# Recognizing a Nonpolar Patch with a Charged Rim on a TusA Family Protein

A binding site that mixes oily and charged side chains asks two things of a partner: cover the nonpolar surface, and leave the nearby charges either paired or open to water. This site on a sulfurtransferase TusA family protein from Actinomycetes poses that problem, with isoleucine, valine, tryptophan and methionine lying beside several arginines and an aspartate.

Target sequence: MPEVIDARGLLCPIPVIRLARAAIDAAPGTVLTVWATDPAARLDIPAWARMRGHDVVRVEDLPDGSVAMDVRIGPPGIPAS

Starting minibinder, 71 residues: NSPLQHFLNRLTFRLFLKIWKALDQDKITVKEAKREVRAFKRKVRKTVKEKRARRAAIADIDYLYDFVEAN

Computed backbone of the complex, before any changes:
Amino acid sequence: MPEVIDARGLLCPIPVIRLARAAIDAAPGTVLTVWATDPAARLDIPAWARMRGHDVVRVEDLPDGSVAMDVRIGPPGIPAS
Amino acid sequence: NSPLQHFLNRLTFRLFLKIWKALDQDKITVKEAKREVRAFKRKVRKTVKEKRARRAAIADIDYLYDFVEAN
């Protein structure tokens, strides 16, 4: 089951930190979904994912004005450049 | 939220990325990472005069500290 991290109502940098916390325990290939309302999350989550070797595979605007971002967890031990 | 709060949020995010990268690459220890977070907290307490923005930033920095400590 995809895990969902609810970060709506939280401001930068808390949404990305919550996602990073969930990513530590996730097996490679796992897709984690974060819900966020802070517009900064749209920039911060991809920047973090790129640095960590994860992939943002979906960005979806929700009807309530929040964003859902799906991040696929990459293999351990290989830094993004 | 004020422009000052946004600025402080951006700084805290940049510190998060720096520390995460350095821990991942074994360039620093958890103890050293906590020290850096405490130093940033001290600077915010000393230099940010607007009370609401200072308090919000401190709460975010404490969240980052707890995240670092759990690693």

All structures and outcomes here are computed rather than measured, with each shift in binding reflecting how a structure prediction model rates that variant's interface.

The starting binder engages through two helices. Helix 1 runs from the target's Cys12 loop across to its Trp48, Met51 and Arg52, while helix 3 follows the target helix from Ile14 to Ile24. Every change is made in the binder, and each mutant is compared with the working design, the best sequence up to that point.

## Phe13→His

Phe13, in helix 1, rests against the target's Cys12, Pro13, Val16 and Asp44. Replacing it with histidine is predicted to diminish binding. The model cannot place this mutant reliably, but a smaller, more polar ring plausibly makes a poorer partner for proline and valine.

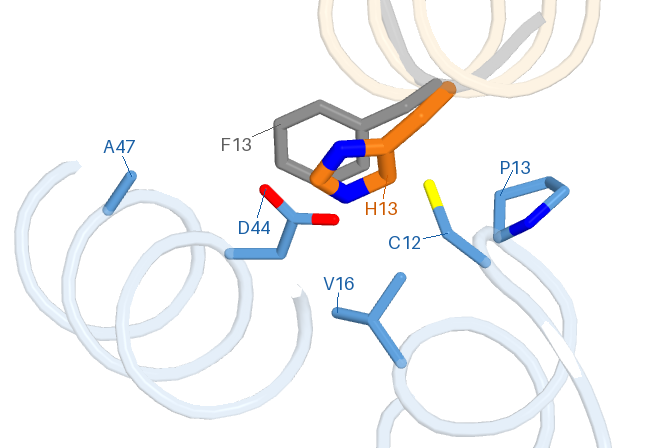
Phe13→His laid onto the earlier design's pose, with the old side chain gray, the new one orange, and target residues Cys12, Pro13, Val16 and Asp44 blue. These views use one predicted model apiece and draw its polar contacts as dashes; the discussion ignores those that don't recur across predictions.

## Asn1→Ser + Phe16→Asp

The terminal Asn1 only grazes target Leu11, whereas Phe16 in helix 1 sits among target Val16, Ile17, Ala20 and Trp48. The pair brings a large predicted loss, with no dependable bound structure. Putting a carboxylate into nonpolar surroundings is the likelier cause, although the two changes are not tested separately.

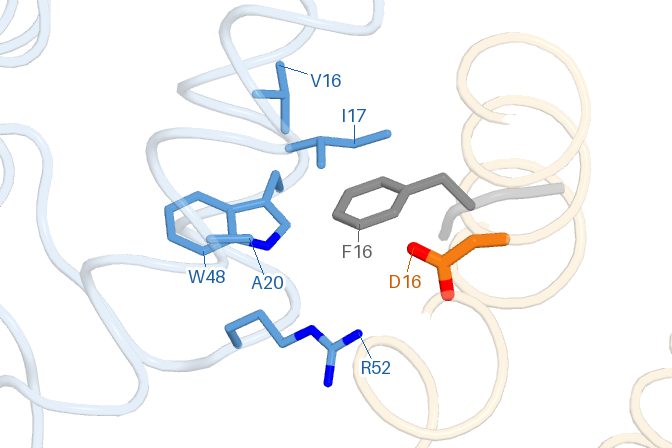
Phe16→Asp with target Val16, Ile17, Ala20 and Trp48.

## Asn9→Leu

Asn9, in helix 1, lies against target Cys12 and hydrogen-bonds to its backbone. With leucine here, the mutant is much less likely to bind, by the model. Its placement is uncertain. Leucine's side chain cannot form that hydrogen bond, which may matter in the starting arrangement.

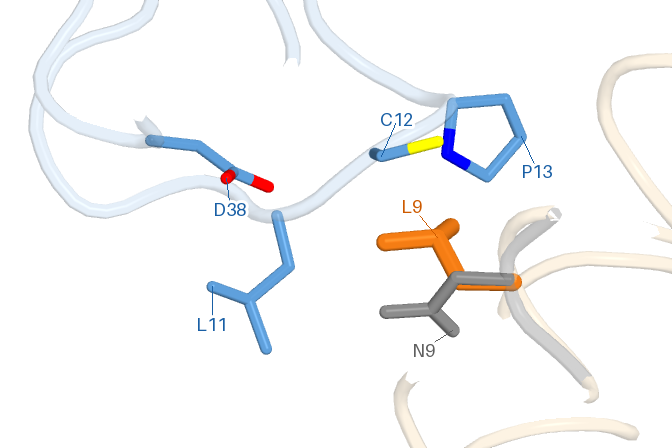
Asn9→Leu laid onto the earlier design's pose, beside target Leu11, Cys12 and Pro13.

## Asn9→Leu + Trp20→Asp

The same replacement of Asn9, the partner of target Cys12, now accompanies a change at helix 1's Trp20, which contacts target Ile24, Met51 and Arg52. Together they are predicted to boost binding greatly, and this mutant becomes the working design.

Asp20 forms a salt bridge with target Arg52, hydrogen-bonds to Trp48 and stays against Met51, while Leu9 only brushes target Cys12 and Pro13. In helix 3, Ala70 reaches target Arg21 and Leu64 leaves target Ile17. Since Asn9→Leu alone gives a predicted loss, Asp20 accounts for the reversal, probably because a compact carboxylate satisfies both the arginine's charge and the indole NH. Whether Leu9 helps alongside it is untested.

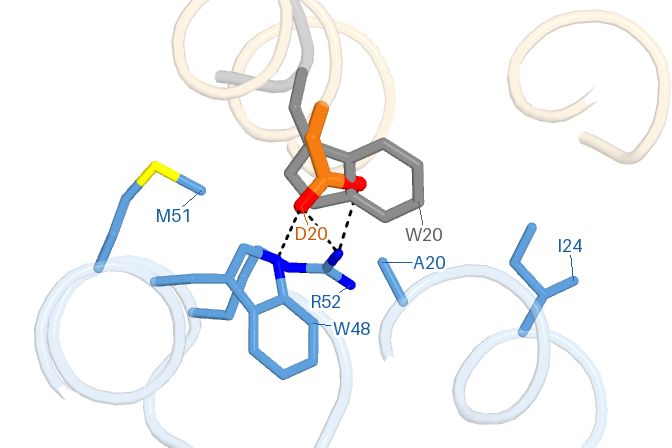
Trp20→Asp with target Ile24, Trp48, Met51 and Arg52.

## Leu17→Val + Asp24→Glu

In helix 1, Leu17 covers target Trp48 and Met51, and Asp24 pairs with target Arg52 while hydrogen-bonding to the backbone of target Gly77. The predicted effect of changing both is strongly negative.

Val17 has no lasting contact, and Glu24 touches target Arg52 without either polar bond. Binder Thr12 and Phe13 also lose contacts, though Leu9 settles against target Pro13 and Asp66 pairs with target Arg21. Side-chain length seems to matter at one or both changed positions.

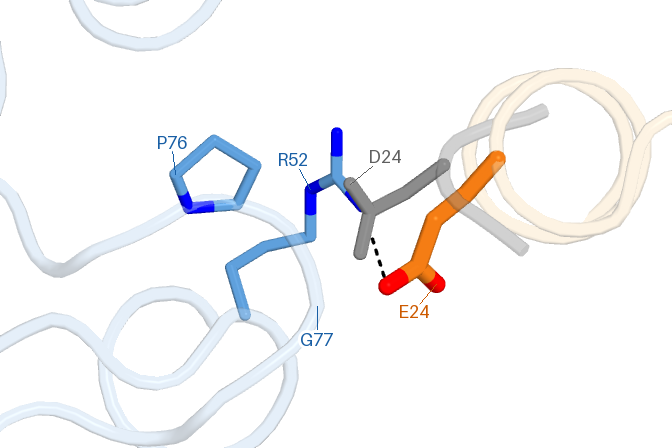
Asp24→Glu with target Arg52, Pro76 and Gly77.

## Tyr63→Trp

Tyr63, in helix 3, leans on target Ile14 and Arg18 and hydrogen-bonds to the arginine. Tryptophan is predicted to diminish binding sharply. It keeps both neighbors but loses the hydrogen bond, and binder Lys21 parts from target Met51. The larger ring apparently adds bulk without giving the arginine a polar partner.

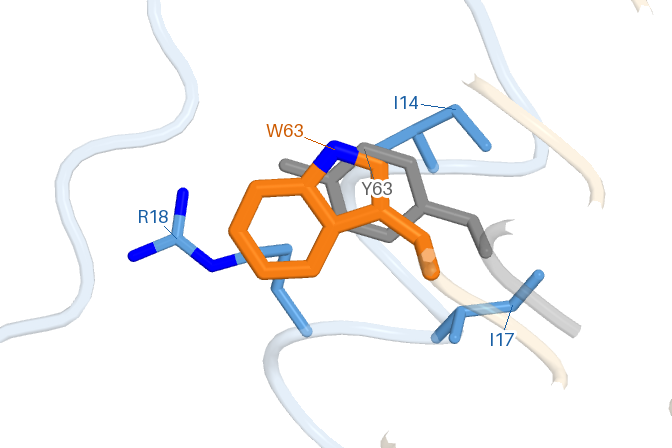
Tyr63→Trp with target Ile14, Ile17 and Arg18.

## Asp20→Tyr

Binder Asp20 makes polar bonds to target Trp48 and Arg52 and touches Met51. Tyrosine in its place gives a large predicted loss. The ring contacts all of these and target Ala20, but forms neither polar bond. Binder Leu64 also returns to target Ile17 as Ala70 leaves target Arg21. Extra packing seems a poor substitute for the charge pair.

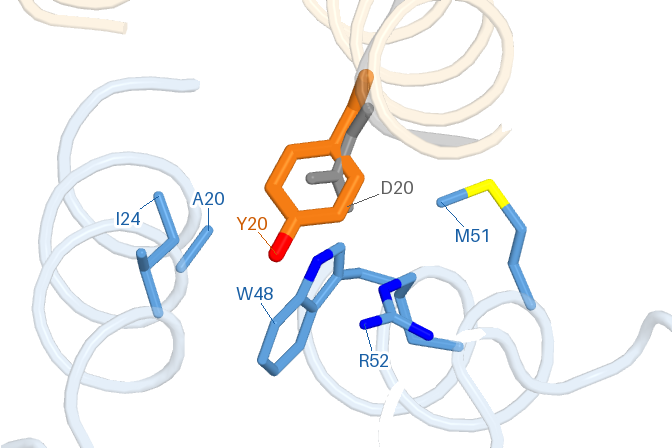
Asp20→Tyr with target Ala20, Trp48, Met51 and Arg52.

## Tyr63→Asp

Aspartate now replaces the tyrosine that contacts target Ile14 and hydrogen-bonds to Arg18. The mutant is more likely to bind, by the model, and the change is carried forward. Asp63 retains both neighbors and forms a salt bridge with the arginine, while binder Leu9 gains contact with target Pro13. Charge pairing, reduced bulk or both may explain the result.

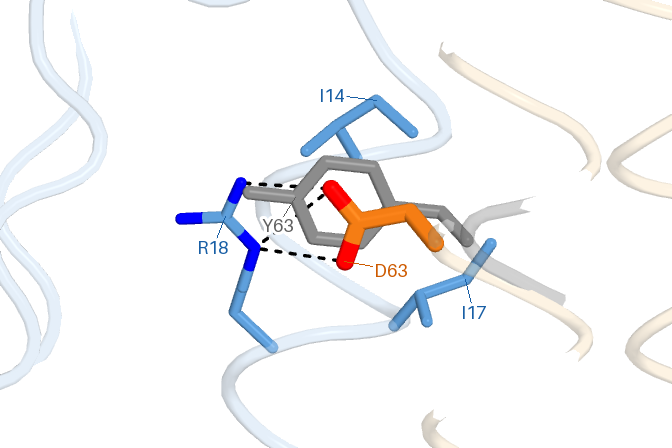
Tyr63→Asp with target Ile14, Ile17 and Arg18.

## Lys21→Glu

Lys21, in helix 1, lies alongside target Met51. Reversing its charge leaves predicted binding about the same, so the working design keeps lysine. Glu21 touches the same methionine, suggesting that the contact depends on the methylene groups common to both side chains.

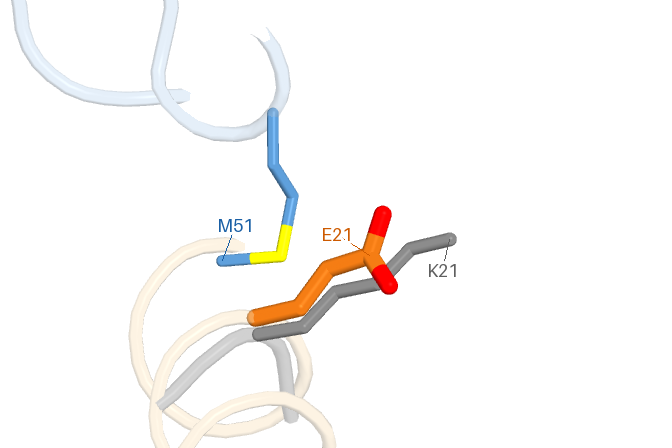
Lys21→Glu beside target Met51.

## Leu9→Ile + Asp63→Met

Leu9 now contacts target Leu11 and Pro13, while Asp63 touches target Ile14 and pairs with Arg18. The predicted effect is roughly neutral, and neither change is kept. Ile9 shifts to target Cys12, and Met63 retains only target Ile14. The salt bridge may therefore be dispensable, although one change could be offsetting the other.

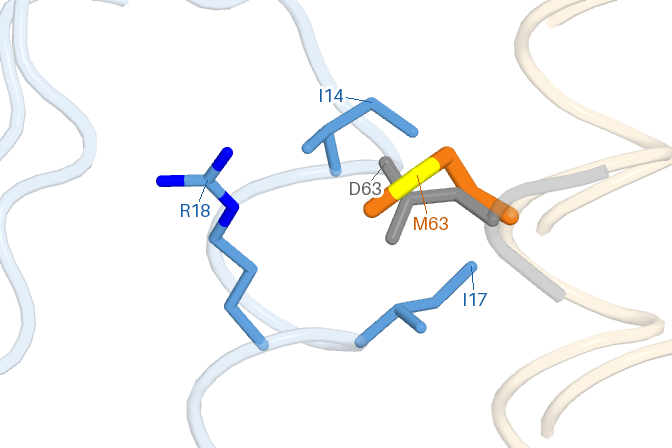
Asp63→Met with target Ile14, Ile17 and Arg18.

## Asn1→Ile + Asp20→Phe

Asn1 makes a glancing contact with target Leu11, and Asp20 engages target Trp48, Met51 and Arg52. By the model, this double mutant is far less likely to bind. No trustworthy pose emerges. Loss of the aspartate's polar bonds is the probable cause, as with tyrosine, but a contribution from Ile1 cannot be excluded.

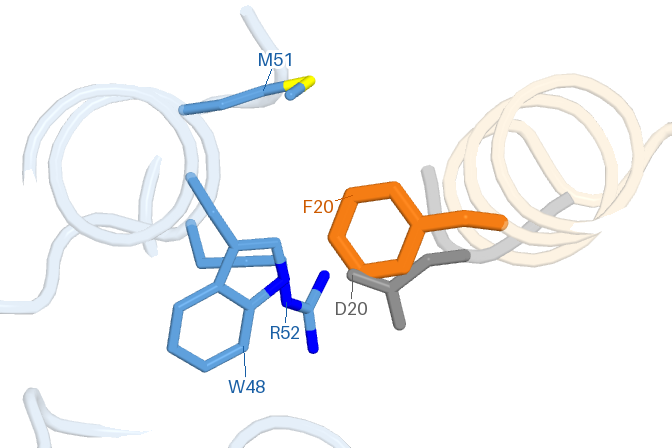
Asp20→Phe with target Trp48, Met51 and Arg52.

## Asn71→Ile

Asn71, at the binder's C terminus, touches target Ile24. Isoleucine makes no appreciable difference to predicted binding and is not adopted. The contact persists, and a presumably mobile chain end may gain little from becoming more hydrophobic.

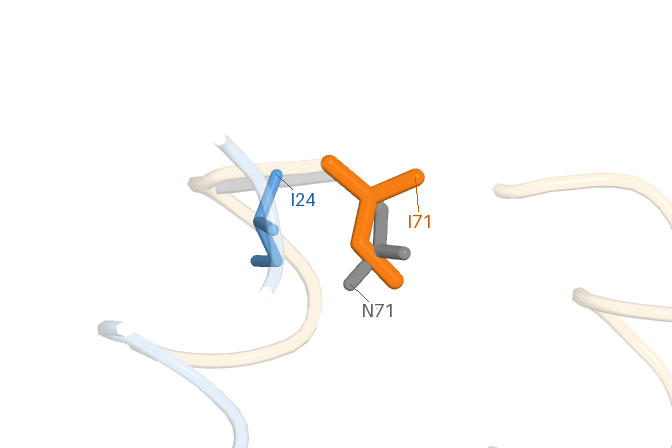
Asn71→Ile beside target Ile24.

## Tyr65→Glu + Phe67→Leu

In helix 3, Tyr65 has no persistent target contact, while Phe67 nestles among target Ile17, Ala20, Arg21 and Ile24. The result is a predicted loss.

Leu67 keeps the same neighbors and Glu65 stays out of contact. In helix 1, however, Arg10 loses its salt bridge to target Asp44, Phe13 leaves target Val16, and Leu17 leaves target Trp48. The smaller leucine may alter how the binder sits, though Glu65 could also act indirectly.

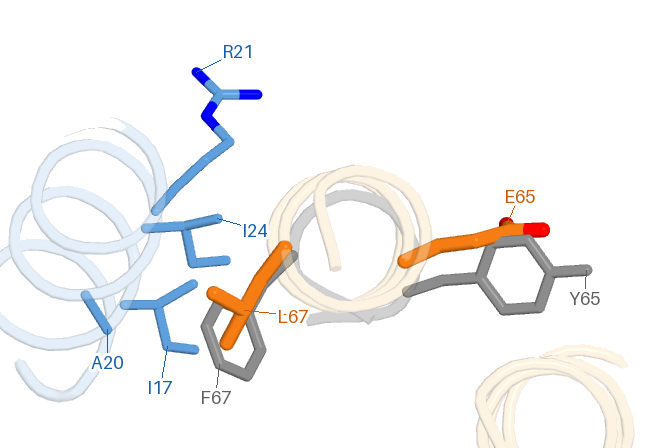
Tyr65→Glu + Phe67→Leu with target Ile17, Ala20, Arg21 and Ile24.

## Asp20→Tyr, with Asp63 present

Tyrosine again replaces the aspartate bonded to target Trp48 and Arg52, now in a working design that carries Asp63. The predicted effect is once more strongly negative.

This time Tyr20 hydrogen-bonds to both residues, but it has no salt bridge and loses target Met51. Binder Leu9, Asp66 and Ala70 gain contacts as Arg10, Thr12 and Phe13 lose others. Hydrogen bonding alone appears insufficient, which points to the aspartate's charge or small size.

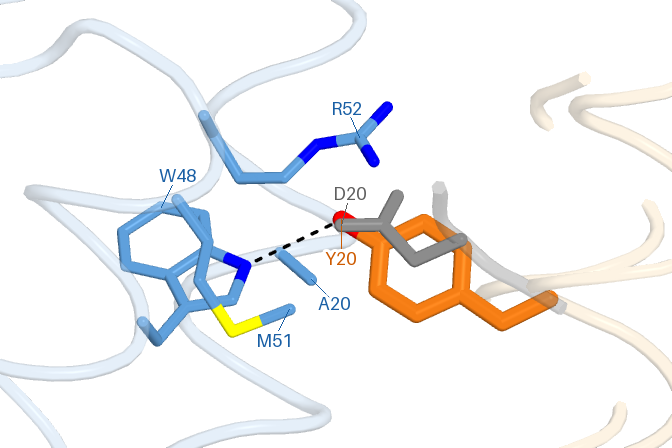
Asp20→Tyr among target Ala20, Trp48, Met51 and Arg52.

## Phe67→Tyr

This change adds a hydroxyl to the binder ring that lies among target Ile17, Ala20, Arg21 and Ile24. It is predicted to diminish binding greatly. Tyr67 gives up target Ile17 and hydrogen-bonds to target Arg52. The hydroxyl may draw the ring off its nonpolar seat or disturb an arginine that already has acidic partners.

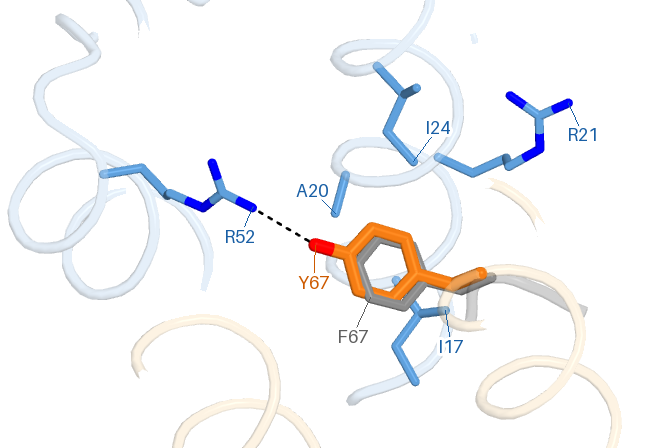
Phe67→Tyr with target Ile17, Ala20, Arg21, Ile24 and Arg52.

## Asp60→Ala

Asp60, in helix 3, sits against target Ile14. Alanine yields a predicted gain and joins the working design. Ala60 contacts both Pro13 and Ile14 of the target. A methyl group probably suits this nonpolar spot better than a carboxylate that must shed water without finding a counter-charge.

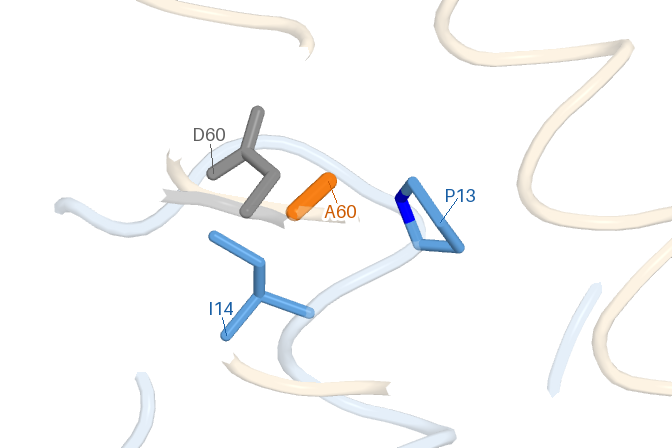
Asp60→Ala with target Pro13 and Ile14.

## Asn9→Leu + Trp20→Asp + Asp60→Ala + Tyr63→Asp

The best design of the series carries these four changes. By the model, it is far more likely to bind than the start, and its interface is confidently predicted.

Final sequence: NSPLQHFLLRLTFRLFLKIDKALDQDKITVKEAKREVRAFKRKVRKTVKEKRARRAAIAAIDDLYDFVEAN

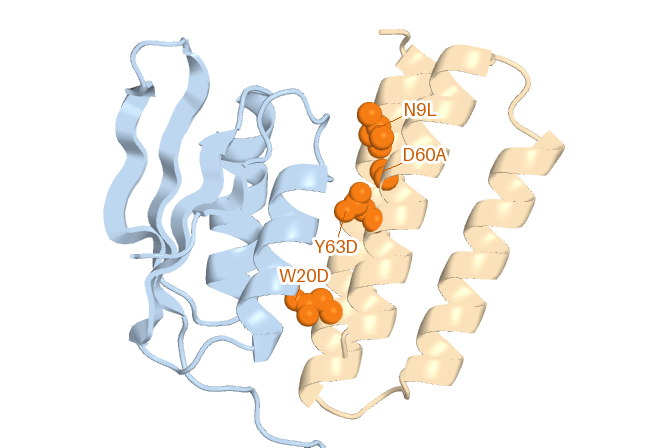
The whole final complex, with the target pale blue, the binder pale orange, and side chains that differ from the start as orange spheres.

## What this target wants from a binder

The predictions favor a hydrophobic center. Binder Phe13, Phe16, Leu17 and Phe67 cover the target surface formed by Pro13, Val16, Ile17, Ala20, Ile24, Trp48 and Met51. Single changes support phenylalanine at positions 13 and 67, while the case for Phe16 and Leu17 rests on contacts and paired changes. Position 60 is better served by a small nonpolar residue than by aspartate.

At the rim, the predictions favor short acidic side chains facing arginines. The clearest case is binder Asp20, which engages target Arg52 and Trp48, with binder Asp24 sharing the arginine. Position 63, opposite target Arg18, prefers aspartate to an aromatic ring, although methionine is tolerated together with Ile9. Binder Arg10 supplies a further modelled charge pair with target Asp44.

Binder positions 21 and 71 tolerate the changes tried, and leucine at position 9 is supported only in company with Asp20. The choices to avoid, by the model, are aromatic rings at positions 20 and 63 and polar groups in the hydrophobic center, even a single added hydroxyl.